The starting design is a 122-residue nanobody (VHH) directed at a putative endopeptidase from Streptomycetaceae.

Target sequence: MAPGLTSEAEAATHGTKALKIAASKKGSPYGYGAAGPSRFDCSGLTLYSYKRVGKKLPRTAAQQYNKTRHVSKGNRTRGDLVFFHSGRNVYHVGIYAGKGKIWHAPKRGTVVRLEKIWSKSVWYGRVR

Starting design: EVQLVESGGRLVRTGGSLRLSCAASGRTISTYDMGWFRQAPGKEREVVAAIEGTEGSTWHADFVKGRFTISRDNAKNTVYLQMNSLKPEDTAVYYCAAILGGNILGGGLLYWGQGTQVTVSS

Backbone model:
């Protein structure tokens, strides 16, 4: 076993676990204000997923952006949060699944699903 | 396009009650998601309550559950925040916010009022 993991290696471990949690909710319906276990809005899915691996996130997508370590597109990794924005306004969040895709709860009338990142106006945040 | 004007903020004693109003103009709010945020001195603005435009579902932050209630009167184009059992930590500027085609909890392009000051004395 490796003696002592760095905080970066530990962050990658809980990020990968949170991603698996989010993926396990595939097909769960969107629910306004919902944070699981059976229905989610966008920031409710991220909050639920990270809570199950021992990490707390604030309730809104914009607050989650402010509370995560901001990373560049080139340094993104699976489990990072992907924040969709217009100007300074964050309006949506998902969990990065690799290959330019996210797990997210898109909107009313839909389900938790895997989807390509559809906008260039995104920021990335890492849960510590 | 939509303009929001909050009113009703004032000084109240601990344990007191207060109702804030958010009058909207320029557009009817029946299809807008509406919310209340607050910002205490030295703190970040935080969401307090939200009401869904189309379905009317409400959400309240844990720190105000059982004490605050968001409601909407579409005939008056107004959103309210009923605040009961007020505590000194509820002291803040309260802001009304609106969004069309999104939800308050997901963020997005929000229209903001100017804010109304609520002060809760011990």
């Amino acid at each position: 076993m490796a003696p002592g993991l760095t905080s970066e290696a530990e962050a990658a471990t809980h990020g990968t676990k949170a991603l698996k949690i989010a993926a396990s909710k595939k097909g769960s319906p969107y629910g306004y204000g919902a944070a699981g276990p059976s229905r989610f809005d966008c920031s409710g899915l991220t909050l639920y997923s990270y809570k199950r691996v021992g990490k707390k996130l604030p309730r809104t997508a914009a607050q989650q952006y402010n509370k995560t370590r901001h990373v560049s597109k080139g340094n993104r990794t699976r489990g990072d949060l992907v924040f969709f924005h217009s100007g300074r306004n964050v309006y949506h969040v998902g969990i990065y699944a690799g290959k330019g895709k996210i797990w997210h709860a898109p909107k009313r009338g839909t389900v938790v699903r895997l989807e390509k990142i559809w906008s260039k106006s995104v920021w990335y945040g890492r849960v510590r | 396009e939509v303009q929001l004007v909050e009113s009703g903020g004032r000084l109240v004693r601990t344990g007191g009650s207060l109702r804030l109003s958010c009058a909207a103009s320029g557009r009817t709010i029946s299809t807008y998601d509406m919310g209340w945020f607050r910002q205490a001195p030295g703190k970040e603005r935080e969401v307090v309550a939200a009401i869904e435009g189309t379905e009317g579902s409400t959400w309240h932050a844990d720190f105000v559950k059982g004490r605050f209630t968001i409601s909407r009167d579409n005939a008056k184009n107004t959103v309210y925040l009923q605040m009961n059992s007020l505590k000194p930590e509820d002291t803040a500027v309260y802001y009304c916010a609106a969004i069309l085609g999104g939800n308050i909890l997901g963020g997005g392009l929000l229209y903001w009022g100017q804010g109304t000051q609520v002060t809760v004395s011990s």

All structures and binding effects are computed rather than measured. Numbering is sequential along each chain, not by an antibody scheme.

The binder's CDR3 spans the site: N103 contacts target Y30 and Y32, L105 lies against target G33 and R59, and G108 and L109 meet the target strand at V90 and N89. From CDR2, E52 and E55 reach target R108, and W59 rests on target G33 and R59. Framework V47 touches target T60. Each substitution is made on the best design so far, called the template.

## Design 1: G107->W

Binder G107, in CDR3, only grazes target V90 and Y91. Judged against the template, G107->W confers diminished predicted binding. The variant cannot be placed reliably; the loop may lack room for an indole ring.

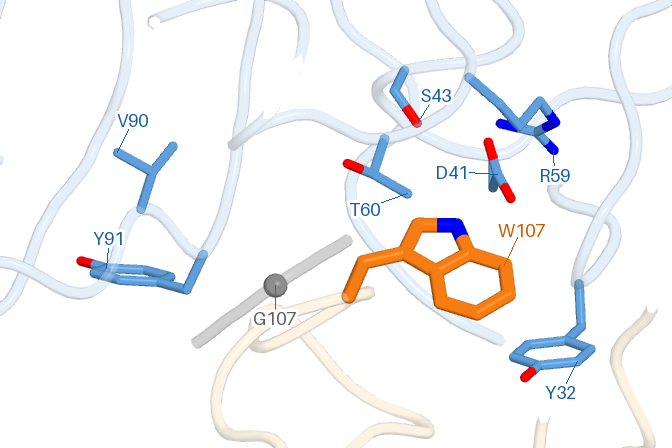
G107->W near target V90 and Y91, with the old residue gray, the new one orange and target residues blue. Dashes in these pictures mark polar contacts in a single prediction; the text counts only contacts that most of the models share.

## Design 2: D33->N

Binder D33, in CDR1, makes marginal contact with target Y32. With D33->N, modelled binding weakens. No dependable pose emerges, but the similar size of the two side chains suggests that the carboxylate matters.

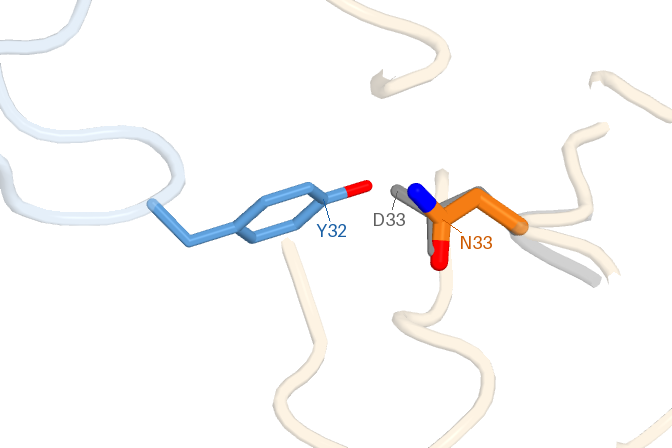
D33->N beside target Y32, with the variant overlaid on the template's pose.

## Design 3: L105->R

Besides touching target G33 and R59, binder L105 hydrogen-bonds through its backbone to target S43 and A61. Per the model, L105->R probably lowers affinity. Its binding geometry is uncertain, though a positive charge beside target R59 is plausibly unfavorable.

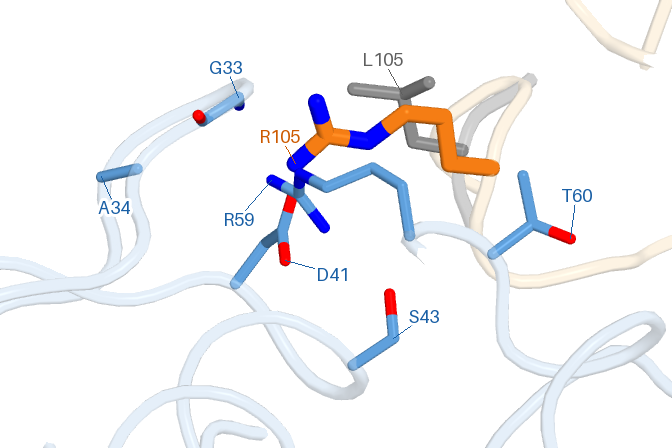
L105->R overlaid on the template's pose, among target G33, D41, S43 and R59.

## Design 4: G106->V

Binder G106, in CDR3, lies loosely against target C42, A61 and V90 to H92. Relative to the template, G106->V confers greatly improved predicted binding. V106 packs against target Y91 and pairs its backbone with those of target A61 and A62, while binder L105 gives up its A61 bond. A side chain here likely fills vacant space and steadies the loop. This design becomes the template.

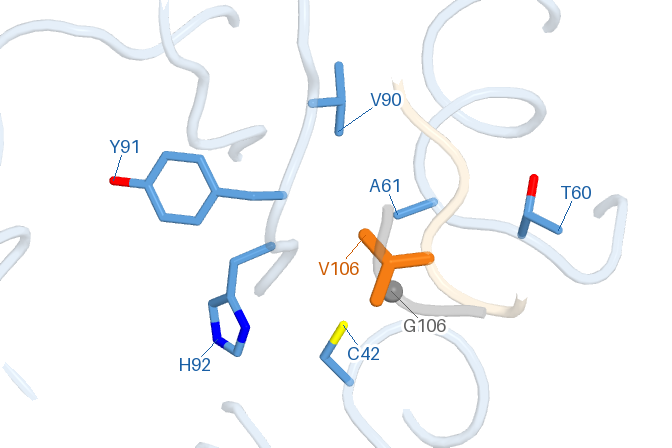
G106->V among target C42, A61, Y91 and H92.

## Design 5: E52->Y

Binder E52 rests against target Y32 and forms a salt bridge with target R108. With E52->Y, predicted binding weakens sharply. The model finds no convincing placement, and loss of the charge pair is a likely contributor.

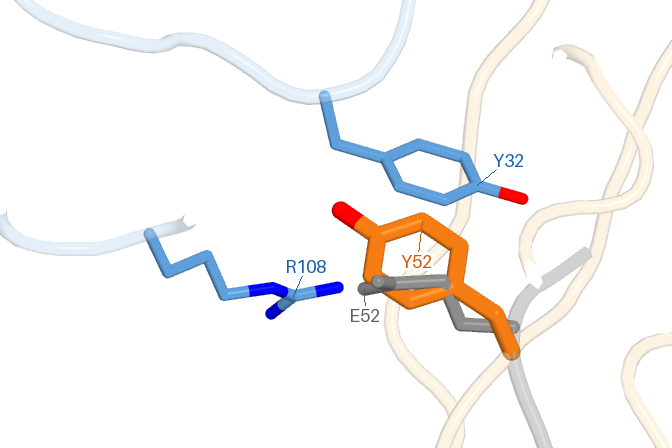
E52->Y beside target Y32 and R108.

## Design 6: L105->F

In the current template, binder L105 touches target Y32 and keeps its backbone bond to target S43. Per the model, L105->F probably boosts affinity. F105 contacts target Y32, G33 and R59 and recovers the A61 backbone bond, while binder D33 and A50 also engage Y32. The flat ring appears to fill this space better than leucine, and it is carried forward.

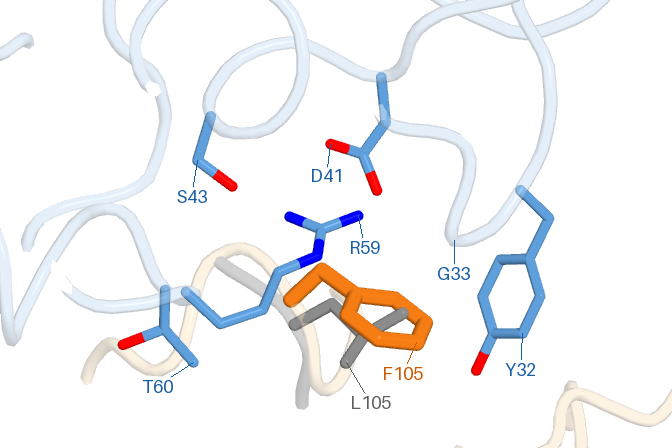
L105->F among target Y32, G33, S43 and R59.

## Design 7: V106->N

Binder V106 contacts target Y91 and the backbone of target A61 and A62. Judged against the template, V106->N confers essentially no change in predicted binding. N106 pairs instead with the backbone of target H92, and binder G108 with that of target V90, apparently an even trade. The template keeps valine.

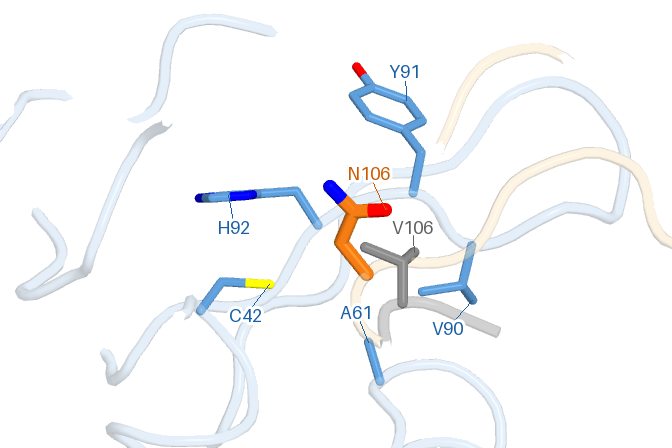
V106->N near target A61, V90, Y91 and H92.

## Design 8: E52->M

This substitution removes the charge with which binder E52, lying on target Y32, pairs with target R108. With E52->M, computed binding weakens greatly. Methionine touches both residues, and binder E55 takes up a salt bridge to R108. Neither seems to compensate for the missing acid at position 52.

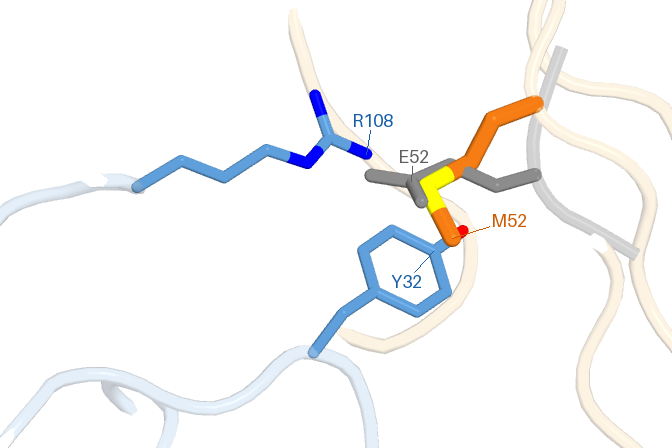
E52->M beside target Y32 and R108.

## Design 9: F105->Y

A hydroxyl is added to binder F105, whose ring sits among target Y32, G33 and R59. Per the model, F105->Y probably lowers affinity substantially. No reliable pose results; the site may offer the hydroxyl neither room nor a partner.

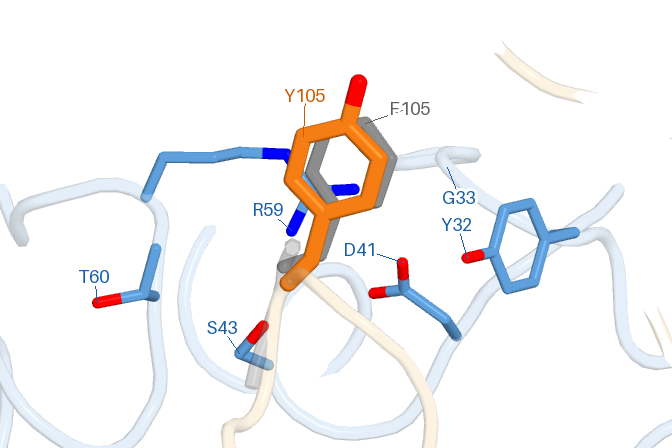
F105->Y among target Y32, G33, D41 and R59.

## Design 10: F105->I

Binder F105 combines its ring contacts with backbone bonds to target S43 and A61. Compared with the template, F105->I confers much diminished predicted binding. Isoleucine still touches target Y32 and R59 but loses G33 and those bonds, suggesting that hydrophobicity is insufficient without a matching shape.

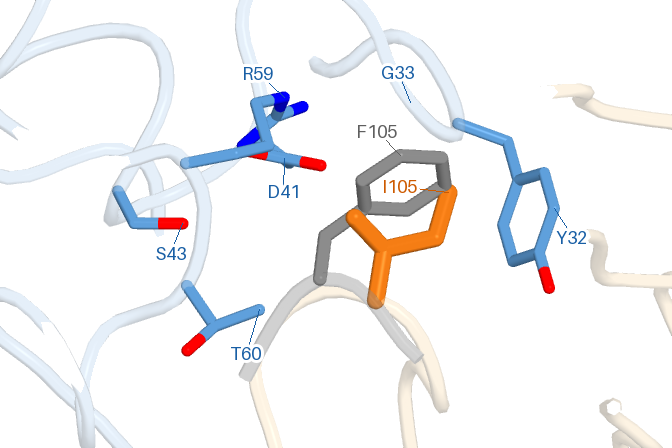
F105->I among target Y32, G33, S43 and R59.

## Design 11: E52->D

Binder E52, which contacts target Y32 and R108, is shortened by one methylene. With E52->D, predicted binding weakens. Both the packing and the salt bridge persist, so the contacts do not explain the decline, although glutamate's reach may allow better geometry.

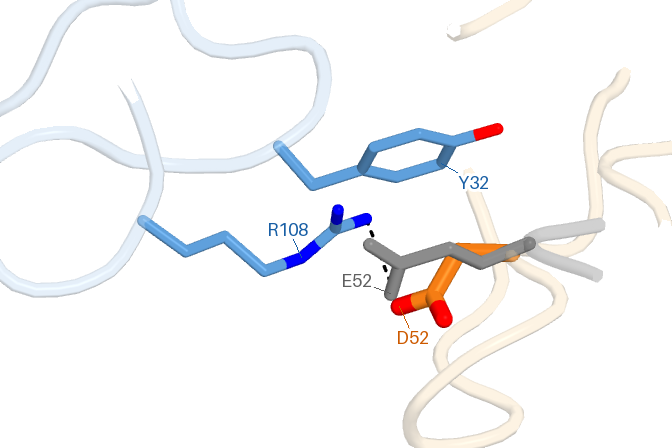
E52->D beside target Y32 and R108.

## Design 12: V106->D

An acid replaces binder V106, which lies against target Y91 and bonds to target A61 and A62. Per the model, V106->D probably boosts affinity. D106 hydrogen-bonds to target Y30 and the C42 backbone, and its own backbone pairs with target H92. Binder N103 regains its bond to Y30.

Asparagine also paired with H92, without benefit, so the carboxylate's bonds to Y30 and C42 likely make the difference, outweighing the nearby negative charge of target D41. D106 enters the template.

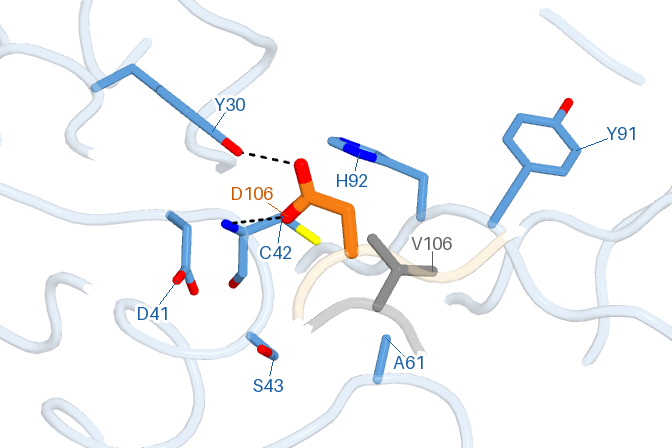
V106->D among target Y30, D41, C42 and H92.

## Design 13: W59->L

Binder W59 covers target G33 and hydrogen-bonds to its backbone. Judged against the template, W59->L confers sharply diminished predicted binding. Leucine still touches G33, but its side chain cannot donate a hydrogen bond, which points to the value of the indole NH and perhaps the broad ring.

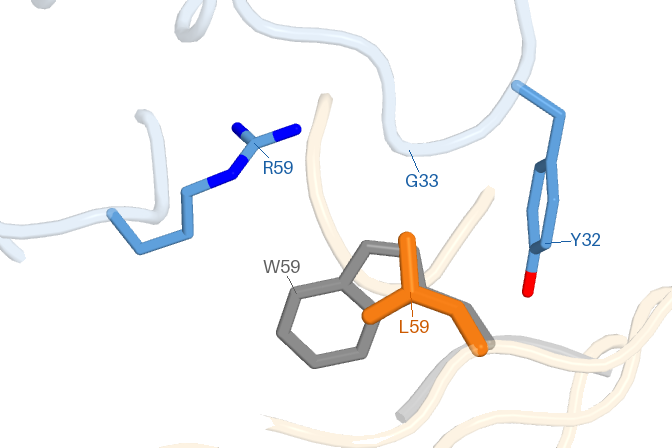
Binder W59->L near target Y32, G33 and R59.

## Design 14: F105->N

Binder F105 now contacts target D41 as well as Y32, G33 and R59. With F105->N, modelled binding weakens greatly. The pose is unresolved; a small polar amide presumably cannot replace the ring's packing.

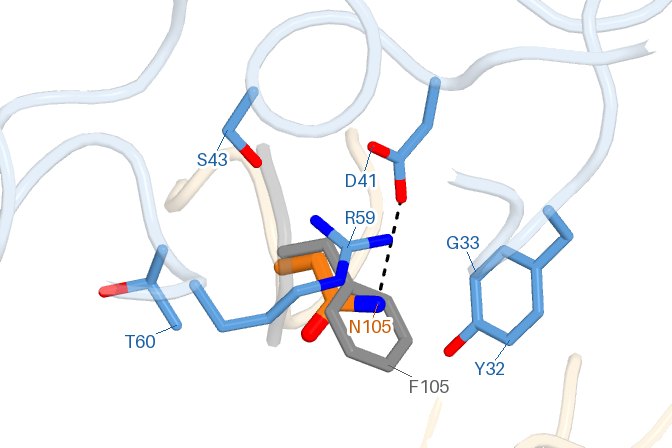
F105->N among target Y32, G33, D41 and R59.

## Design 15: F105->W

A larger aromatic replaces binder F105 among target Y32, G33, D41 and R59. Per the model, F105->W probably lowers affinity by a wide margin. Tryptophan keeps these neighbors but loses the backbone bonds to target S43 and A61, and binder F37 leaves target T60. The extra bulk may push the loop out of position.

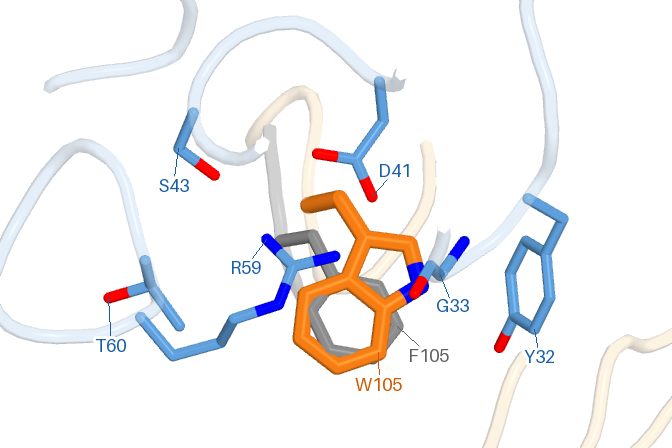
F105->W among target Y32, S43, R59 and T60.

## Design 16: E55->A

Binder E55 only brushes target R108 in the template. Against that design, E55->A confers diminished predicted binding. Alanine is similarly peripheral, while binder D106 shifts from target Y30 toward A62 and Y91. Either this shift or the loss of longer-range attraction to R108 could be responsible.

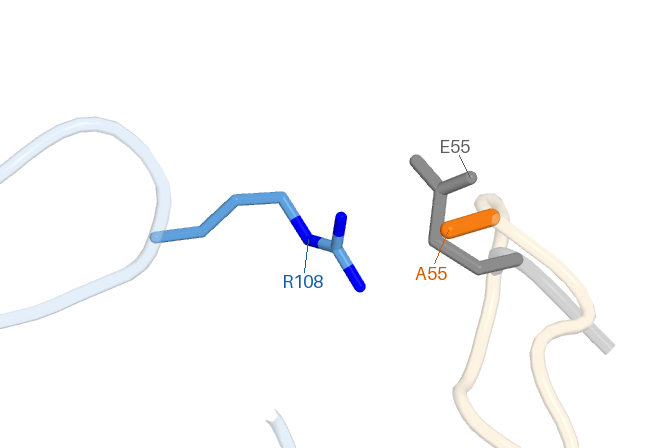
E55->A near target R108.

## Design 17: L110->T

Binder L110, in CDR3, has minimal contact with target N89. With L110->T, predicted binding improves. The contacts are unchanged and offer no explanation, though a smaller, more polar residue may suit the edge of the interface. T110 is carried forward.

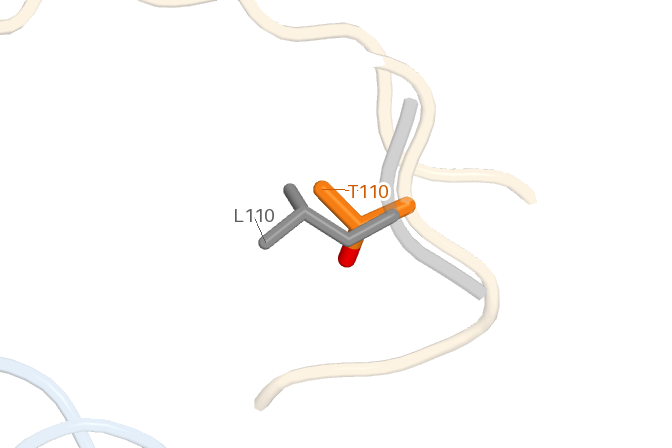
L110->T, with no target residue close enough to be drawn.

## Design 18: I51->F

Binder I51, in CDR2, scarcely reaches target Y32. Per the model, I51->F probably does not alter affinity. Neighboring binder A50 gains contact with Y32, but F51 stays at the margin, which may explain the tolerance. The template keeps isoleucine.

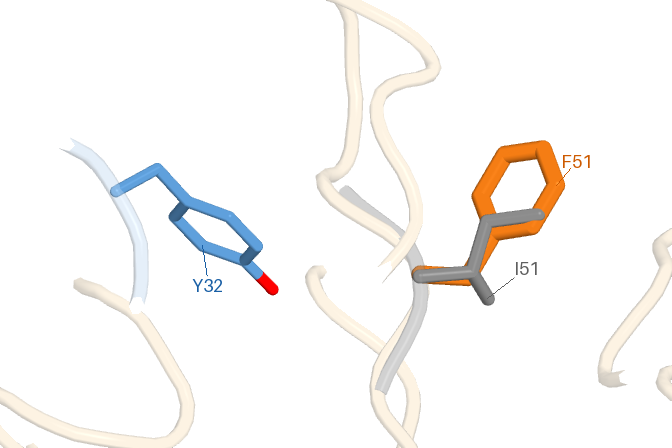
I51->F near target Y32.

## What the predictions favor

The best design is Design 17, carrying L105->F + G106->D + L110->T relative to the start. It is predicted to bind far better than the starting design, and its interface is modelled with confidence.

Final sequence: EVQLVESGGRLVRTGGSLRLSCAASGRTISTYDMGWFRQAPGKEREVVAAIEGTEGSTWHADFVKGRFTISRDNAKNTVYLQMNSLKPEDTAVYYCAAILGGNIFDGGLTYWGQGTQVTVSS

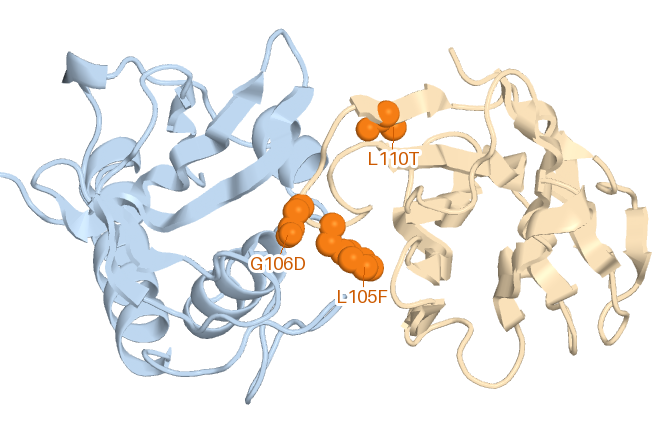
The final complex, with the target pale blue, the binder pale orange and side chains that differ from the start as orange spheres.

The predictions favor an interface centered on binder positions 105 and 106. At 105, phenylalanine fits among target Y32, G33, D41 and R59 while preserving backbone bonds to target S43 and A61. At 106, valine and asparagine are comparable, glycine is much poorer, and aspartate does best, bonding to target Y30 and C42.

In CDR2, the model prefers E52 paired with target R108, E55 nearby, and W59 bonded to the backbone of target G33. It also favors keeping binder D33, which in the final design hydrogen-bonds to target Y32. At the binder's margins, threonine is preferred to leucine at 110, and 51 tolerates phenylalanine. Framework F37, E44, R45 and V47 contact target T60, K67, Q63 and R59, respectively, but their preferences are untested.

The substitutions to avoid, by these predictions, are polar, charged, beta-branched or oversized residues at 105, tryptophan at 107, leucine at 59, a shorter acid at 52, and removal of the negative charge at 33, 52 or 55.